Student: A lone phenylalanine sits amid the helical site on this target, a winged helix-turn-helix DNA-binding protein from Halobacteria.

The target reads: MSVTSKVAHELNDADKLILDELAEGRNLSQNLANELGYSRQYIHNRLQMLKAADYVKNVGGGLYELVDDPRGGDVGERQDELDQLRDRIVELEERIDEAFEAAEATVEAIENVNGDDAHERAKEVVTALKEEVDE

The starting minibinder reads: MSEEERKVLIKAMRLALKLLRLLKKGDISIDELEEMFEEIYEEIEGIVENIVTPENYEFLKGIEDVLIEFLEAAKEFLKEKRRIVDELSSKSS

Predicted complex (target, then binder):
Amino acid sequence: MSVTSKVAHELNDADKLILDELAEGRNLSQNLANELGYSRQYIHNRLQMLKAADYVKNVGGGLYELVDDPRGGDVGERQDELDQLRDRIVELEERIDEAFEAAEATVEAIENVNGDDAHERAKEVVTALKEEVDE
Amino acid sequence: MSEEERKVLIKAMRLALKLLRLLKKGDISIDELEEMFEEIYEEIEGIVENIVTPENYEFLKGIEDVLIEFLEAAKEFLKEKRRIVDELSSKSS
């Protein structure tokens, strides 16, 4: 058979929920059933269909992993959204670190009786914390 | 600036450092933020009210204004961090 053609299976509501959960990481079929409110047998049947379509795989012991989300950009889009949120947390923590350095510099400037420098360093604390929406 | 004024400002800035650590961990409420800030504000206000030289008044008032802006920026920072953490939890569950 030189050409293998599979008609894309239409996803039902349970399939979409399973794919959404697996987009967040590997998951057990029993946990999917519990989380989504379906019977174990029904989830197993849906996972077998998704596996047969190469959308998910069993990596061992009933642990499933997303391989290819047939909804296309939804998998990549969800991973991009999670990565953007994680990057935002890192950015916020960097702004705190900058504010901390400015506050330490303010203390040092005050201890050295350098009022102009102290005032400027203190303003930098606020600048580091403020949200910049549009420049 | 007198030594007394310098000591109060250093105390205020060290409290700001403590608040920054709490903001990073996210273990503080808006009410707790405001309570800690009120301690700083009362001490600085007491000094500002007793200043007789224009130069010292301008400097201490400038620092007081920065601390007020710091409180507002810290509240917005905490709200944004909580929003992101809640959204991550919702999308990850």
């Amino acid at each position: 058979m030189s050409v293998t053609s599979k008609v894309a299976h239409e996803l039902n509501d349970a399939d979409k929920l399973i794919l959404d959960e697996l987009a967040e990481g590997r998951n057990l079929s029993q946990n999917l059933a519990n989380e989504l409110g379906y019977s174990r047998q029904y989830i197993h049947n849906r996972l077998q269909m998704l596996k047969a379509a190469d959308y998910v795989k069993n990596v061992g012991g009933g642990l499933y992993e997303l391989v290819d989300d047939p909804r296309g950009g939804d998998v990549g889009e969800r991973q991009d959204e999670l990565d953007q949120l994680r990057d935002r947390i890192v950015e916020l923590e960097e702004r705190i670190d900058e504010a901390f350095e400015a506050a330490e510099a303010t203390v040092e400037a005050i201890e050295n009786v350098n009022g102009d420098d102290a005032h400027e360093r203190a303003k930098e604390v606020v600048t580091a914390l403020k949200e910049e929406v549009d420049e | 600036m007198s030594e007394e004024e310098r000591k109060v400002l250093i105390k205020a800035m060290r409290l700001a450092l403590k608040l920054l650590r709490l903001l990073k961990k996210g273990d503080i409420s808006i009410d707790e933020l405001e309570e800690m800030f009120e301690e700083i504000y009362e001490e600085i206000e007491g000094i500002v009210e007793n200043i007789v030289t224009p130069e010292n008044y301008e400097f201490l008032k400038g620092i007081e204004d920065v601390l007020i802006e710091f409180l507002e920026a810290a509240k917005e920072f905490l709200k944004e961090k909580r929003r992101i953490v809640d959204e991550l939890s919702s999308k990850s569950s």

How do they meet?

Tutor: The binder's first helix lies across that residue, the target's Phe100, and reaches to Ile110. Its third helix runs along the target from His119 past Leu129 to Leu85 and Arg78. All structures and outcomes here are model predictions, with no experiment behind them. Each trial makes swaps in the baseline, the best design so far.

Student: What are F59W and I84M together likely to do to binding?

Tutor: Likely nothing, so the baseline stays. Binder Phe59 rests on target Gly115, Ala118 and His119, while tryptophan keeps only Gly115. Binder Met84 retains the isoleucine's contacts with target Leu85, Arg88 and Ile89 and adds Leu92. The loss and gain may cancel.

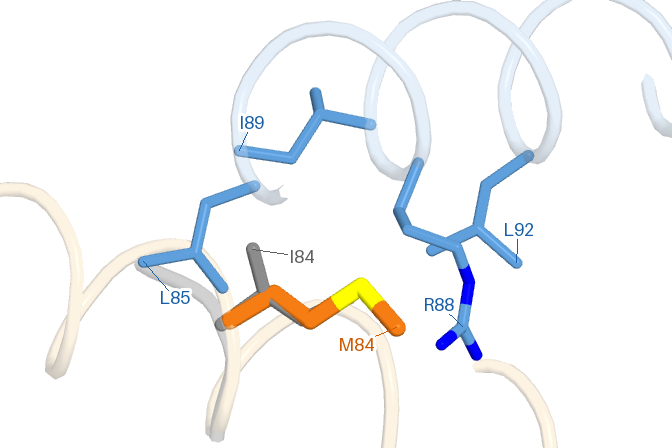
I84M beside target Leu85, Arg88, Ile89 and Leu92, with the old side chain gray, the new one orange and target residues blue. These views use one predicted model apiece and draw its polar contacts as dashes; the text follows the consensus of the predictions, so the two can differ.

Student: Does the variant with L20V and S93N lose affinity?

Tutor: Yes, the predicted loss is large, and no reliable pose emerges. Binder Leu20 nestles against target Ala99, Phe100 and Leu129, whereas binder Ser93 has no stable partner. A shorter valine may underfill that hydrophobic patch, though neither swap is tested alone.

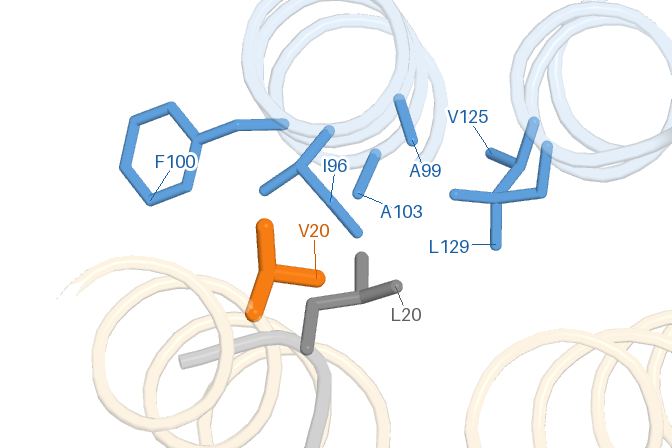
L20V among target Ile96, Ala99, Phe100 and Leu129.

Student: Tell me whether E69Q with K81N binds better or worse than the baseline.

Tutor: Worse, by prediction. Binder Glu69 lies against target Val126, and binder Lys81 against target Leu92. Both swaps remove a charge, and asparagine also shortens the reach, but the variant's placement is too uncertain to show which matters.

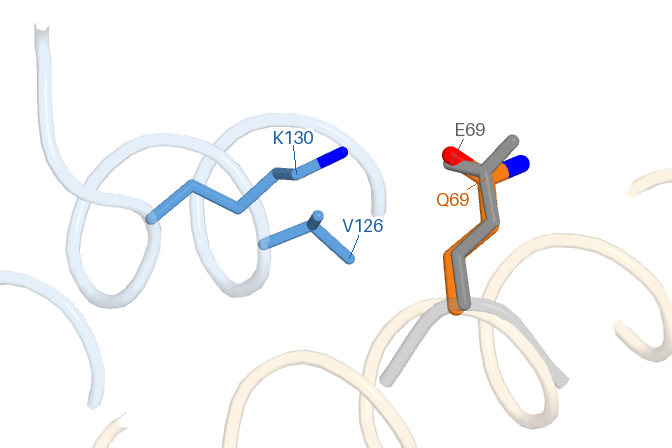
E69Q near target Val126 and Lys130.

Student: What happens to binding with F59Q alone?

Tutor: It likely goes down, and the pose becomes doubtful. A polar glutamine probably cannot replace the binder's flat ring over target Gly115, Ala118 and His119. The earlier tryptophan at least stays aromatic.

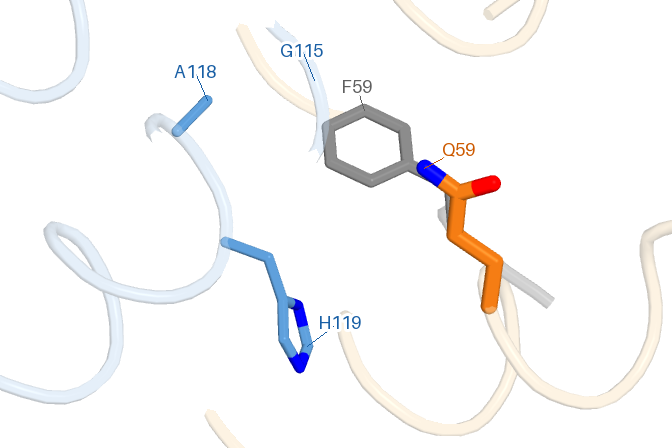
F59Q near target Gly115, Ala118 and His119.

Student: What would you expect K81F and S93K to do to binding strength?

Tutor: Probably weaken it greatly. The binder trades the flexible Lys81, which leans on target Leu92, for a rigid ring, and adds a charge at its unengaged tail. With no trustworthy pose, the cause stays open.

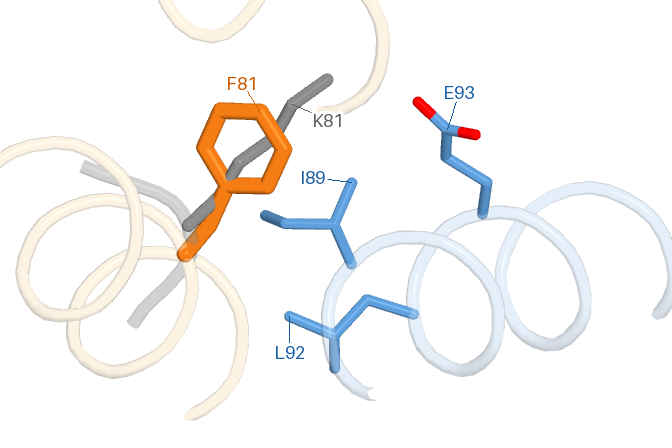
K81F near target Ile89, Leu92 and Glu93.

Student: Should I expect R6Q with G62K to leave binding intact, or change it?

Tutor: Expect a change for the better, and this becomes the baseline. Binder Gln6 keeps the arginine's contact with target Ile110 and adds hydrogen bonds to the backbone of Ile110 and Glu111, which suits an amide near a helix end. Binder Lys62 lies along target His119, which glycine only grazes. Binder Met1 also settles on target Ile110 and Val113. Either swap could be responsible.

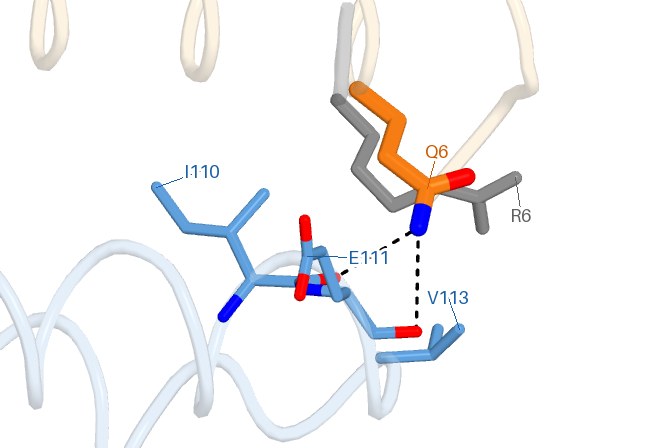
R6Q beside target Ile110, Glu111 and Val113.

Student: What's L17V likely to do to binding?

Tutor: Likely very little, and it isn't kept. Binder Leu17 spans target Phe100, Ala103 and Glu104, but valine reaches only Phe100. New contacts from binder Leu20 to target Ile96 and binder Leu23 to target Leu129 may compensate.

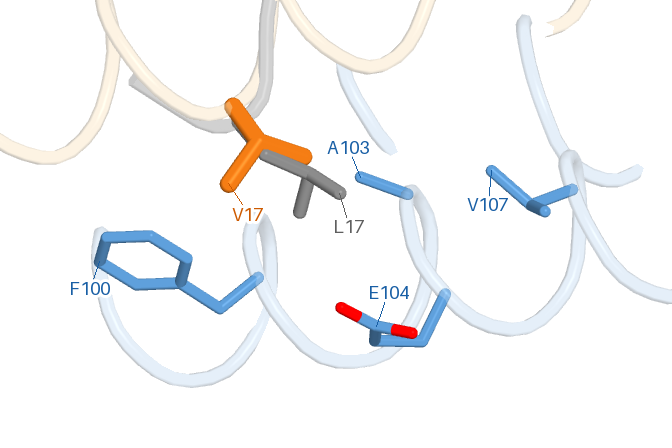
L17V facing target Phe100, Ala103, Glu104 and Val107.

Student: Do R21H and E69Y cost affinity?

Tutor: No, predicted affinity is preserved, and the baseline stands. Binder His21 meets target Phe100 as arginine does, and binder Tyr69 meets target Val126 as glutamate does. Rings apparently can supply the same packing as those long chains.

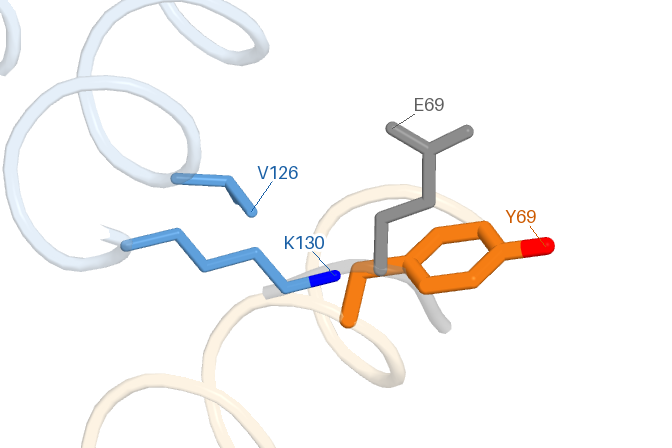
E69Y near target Val126 and Lys130.

Student: Is binding better or worse with I63V and E69R?

Tutor: Far worse in the model, which cannot place the binder with confidence. Valine trims binder Ile63, a partner of target His119. Arginine reverses the binder's charge beside target Val126, and nearby Lys130 might repel it. The two effects can't be separated.

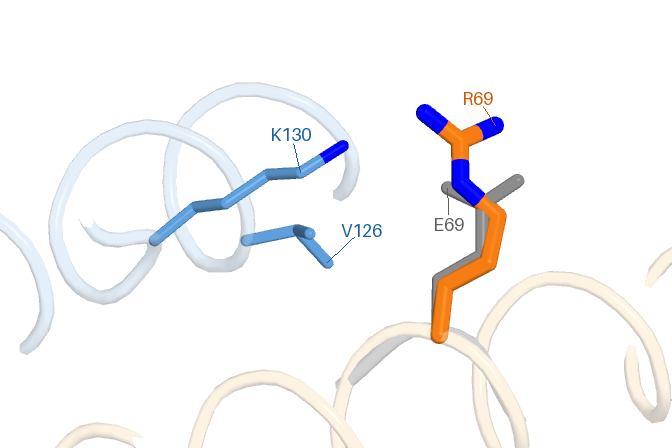
E69R near target Val126 and Lys130.

Student: What happens to binding with Q6M and K62L?

Tutor: It likely falls sharply, leaving no dependable pose. Methionine cannot make binder Gln6's side-chain hydrogen bonds to the backbone of target Ile110 and Glu111, and leucine replaces the long lysine against target His119. Polar character probably matters in at least one of these places.

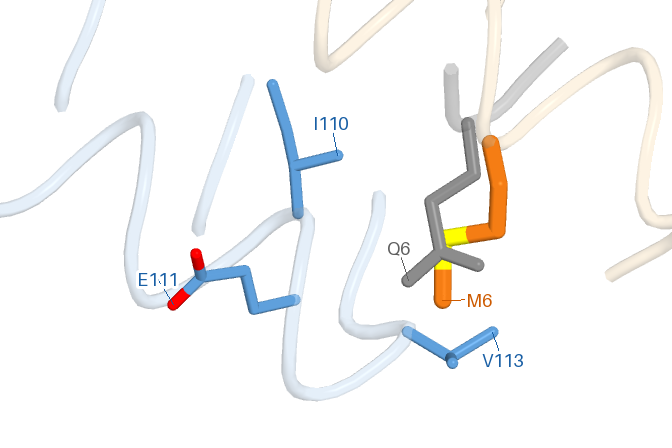
Q6M near target Ile110, Glu111 and Val113, with the variant laid onto the earlier design's pose.

Student: What would you expect from F77E with L88W?

Tutor: Probably much weaker binding. Binder Phe77 sits among target Leu92, Ile96 and Leu129. Glutamate keeps only Leu129, though it forms a salt bridge with target Arg95. Binder Trp88 retains the leucine's contacts with target Leu82 and Leu85 and adds Arg86. I suspect the charge in a hydrophobic cluster, but the swaps come as a pair.

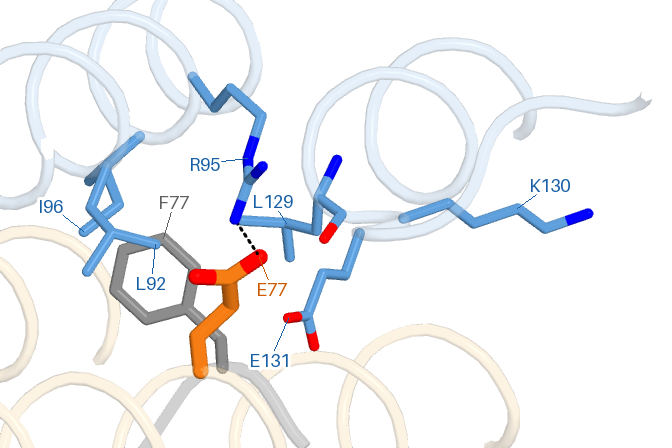
F77E among target Leu92, Arg95, Ile96 and Leu129.

Student: Should R14Y leave binding intact?

Tutor: No, it is predicted to change much for the worse. Binder Arg14 only brushes target Glu111, and tyrosine finds no lasting partner. Other contacts shift both ways and don't explain so large a drop. Lost attraction to this acidic target is one possibility.

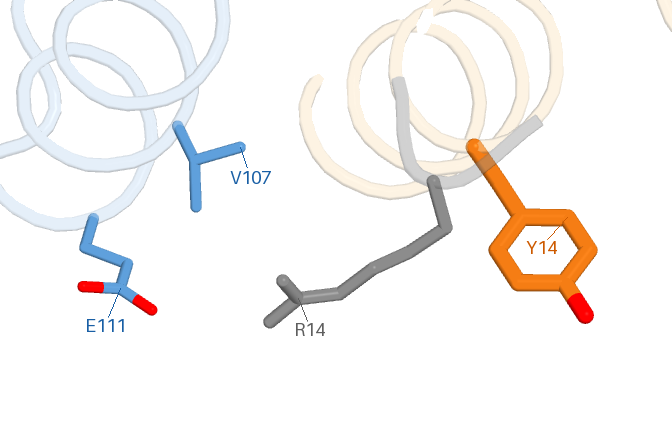
R14Y near target Val107 and Glu111.

Student: What's L17M likely to do to binding?

Tutor: Likely enhance it, making this the new baseline. Binder Met17 covers target Phe100, Ala103 and Glu104, just as leucine does. The gains lie elsewhere: binder Leu20 reaches target Ile96, binder Lys24 touches target Glu93, and binder Lys81 forms a salt bridge with Glu93. Perhaps the flexible methionine lets the helices settle together while keeping the reach that valine lacks.

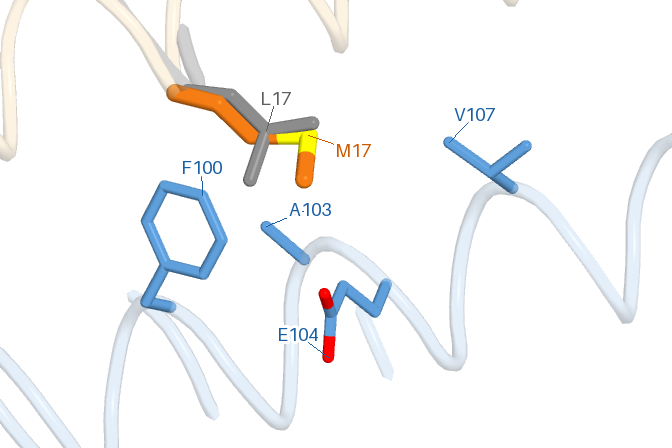
L17M against target Phe100, Ala103, Glu104 and Val107.

Student: Does the A74V variant lose affinity?

Tutor: Yes, heavily, according to the prediction. Either side chain at binder position 74 just skims target Leu129, and binder Lys24 loses target Glu93. That hardly accounts for it. The branched valine may crowd the binder's own core or suit its helix less well.

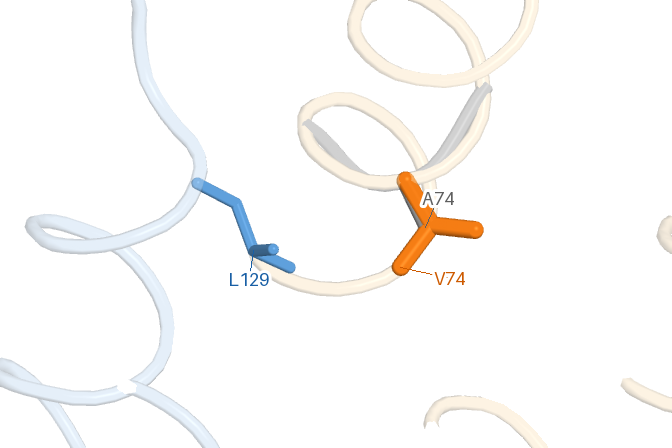
A74V beside target Leu129.

Student: Do F59H and K81P leave binding better or worse?

Tutor: Worse, as modelled, and the binder sits differently. Binder His59 loses the phenylalanine's hold on target Gly115 and Ala118. Binder Pro81 gives up target Leu92 and the Glu93 salt bridge, and only grazes Ile89. Proline also tends to kink helices, so both swaps are suspects.

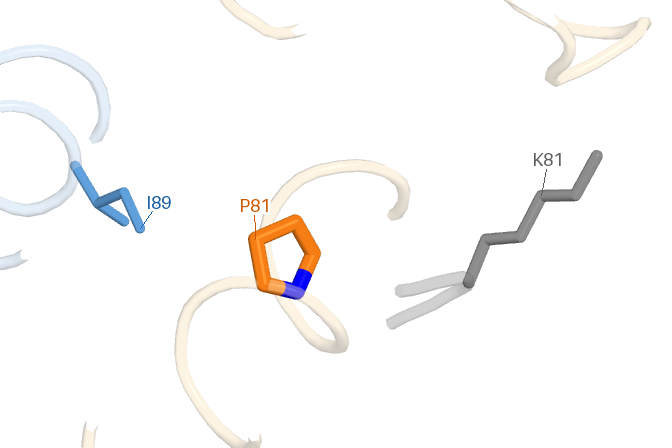
K81P near target Ile89, with the old binder laid onto the new pose.

Student: What happens to binding with A16V and E58R?

Tutor: It likely goes up, and both swaps join the baseline. Binder Val16 lightly touches target Ala103 and Val125, where alanine has no steady contact. Binder position 58 stays unengaged before and after. The contacts explain little, though snugger filling or a more positive binder facing an acidic target could help.

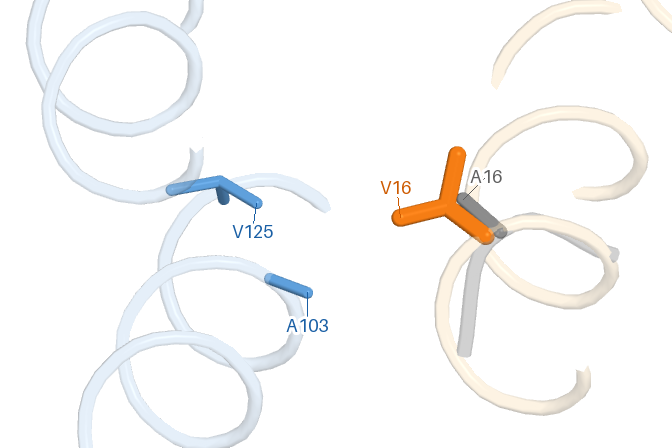
A16V near target Ala103 and Val125.

Student: Which design comes out best overall?

Tutor: That one, carrying R6Q, A16V, L17M, E58R and G62K. It is predicted to bind far better than the start, with a confidently modelled interface.

Its sequence is: MSEEEQKVLIKAMRLVMKLLRLLKKGDISIDELEEMFEEIYEEIEGIVENIVTPENYRFLKKIEDVLIEFLEAAKEFLKEKRRIVDELSSKSS

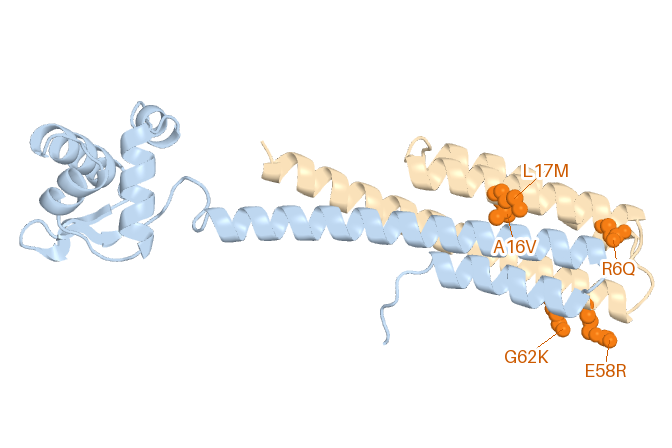
The whole final complex, with the target pale blue, the binder pale orange and side chains that differ from the start as orange spheres.

Student: So what does this target want from a binder?

Tutor: The predictions favor a long hydrophobic strip with polar edges. On the binder's first helix, that means Ile10 and Met13 against target Val107, a flexible methionine at 17 by target Phe100, and leucine at 20 reaching target Leu129. On the third, they favor an aromatic side chain at 59 over target Gly115, Phe70 and Phe77 around target Leu129, and nonpolar residues at 84 and 88 along target Leu85.

At the edges, the favored design has Gln6 hydrogen bonding to the target backbone at Ile110, Lys62 along target His119, and Lys24 and Lys81 pairing with target Asp97 and Glu93. Binder positions 21 and 69 appear to tolerate histidine and tyrosine.

The predictions argue against glutamine at binder position 59, tyrosine at 14 and valine at 74, so even residues with little target contact deserve care. Less certainly, since these swaps come in pairs, they disfavor shortening binder Leu20 or Ile63, putting arginine at 69 or a charge at 77, replacing Lys81, and making both 6 and 62 hydrophobic.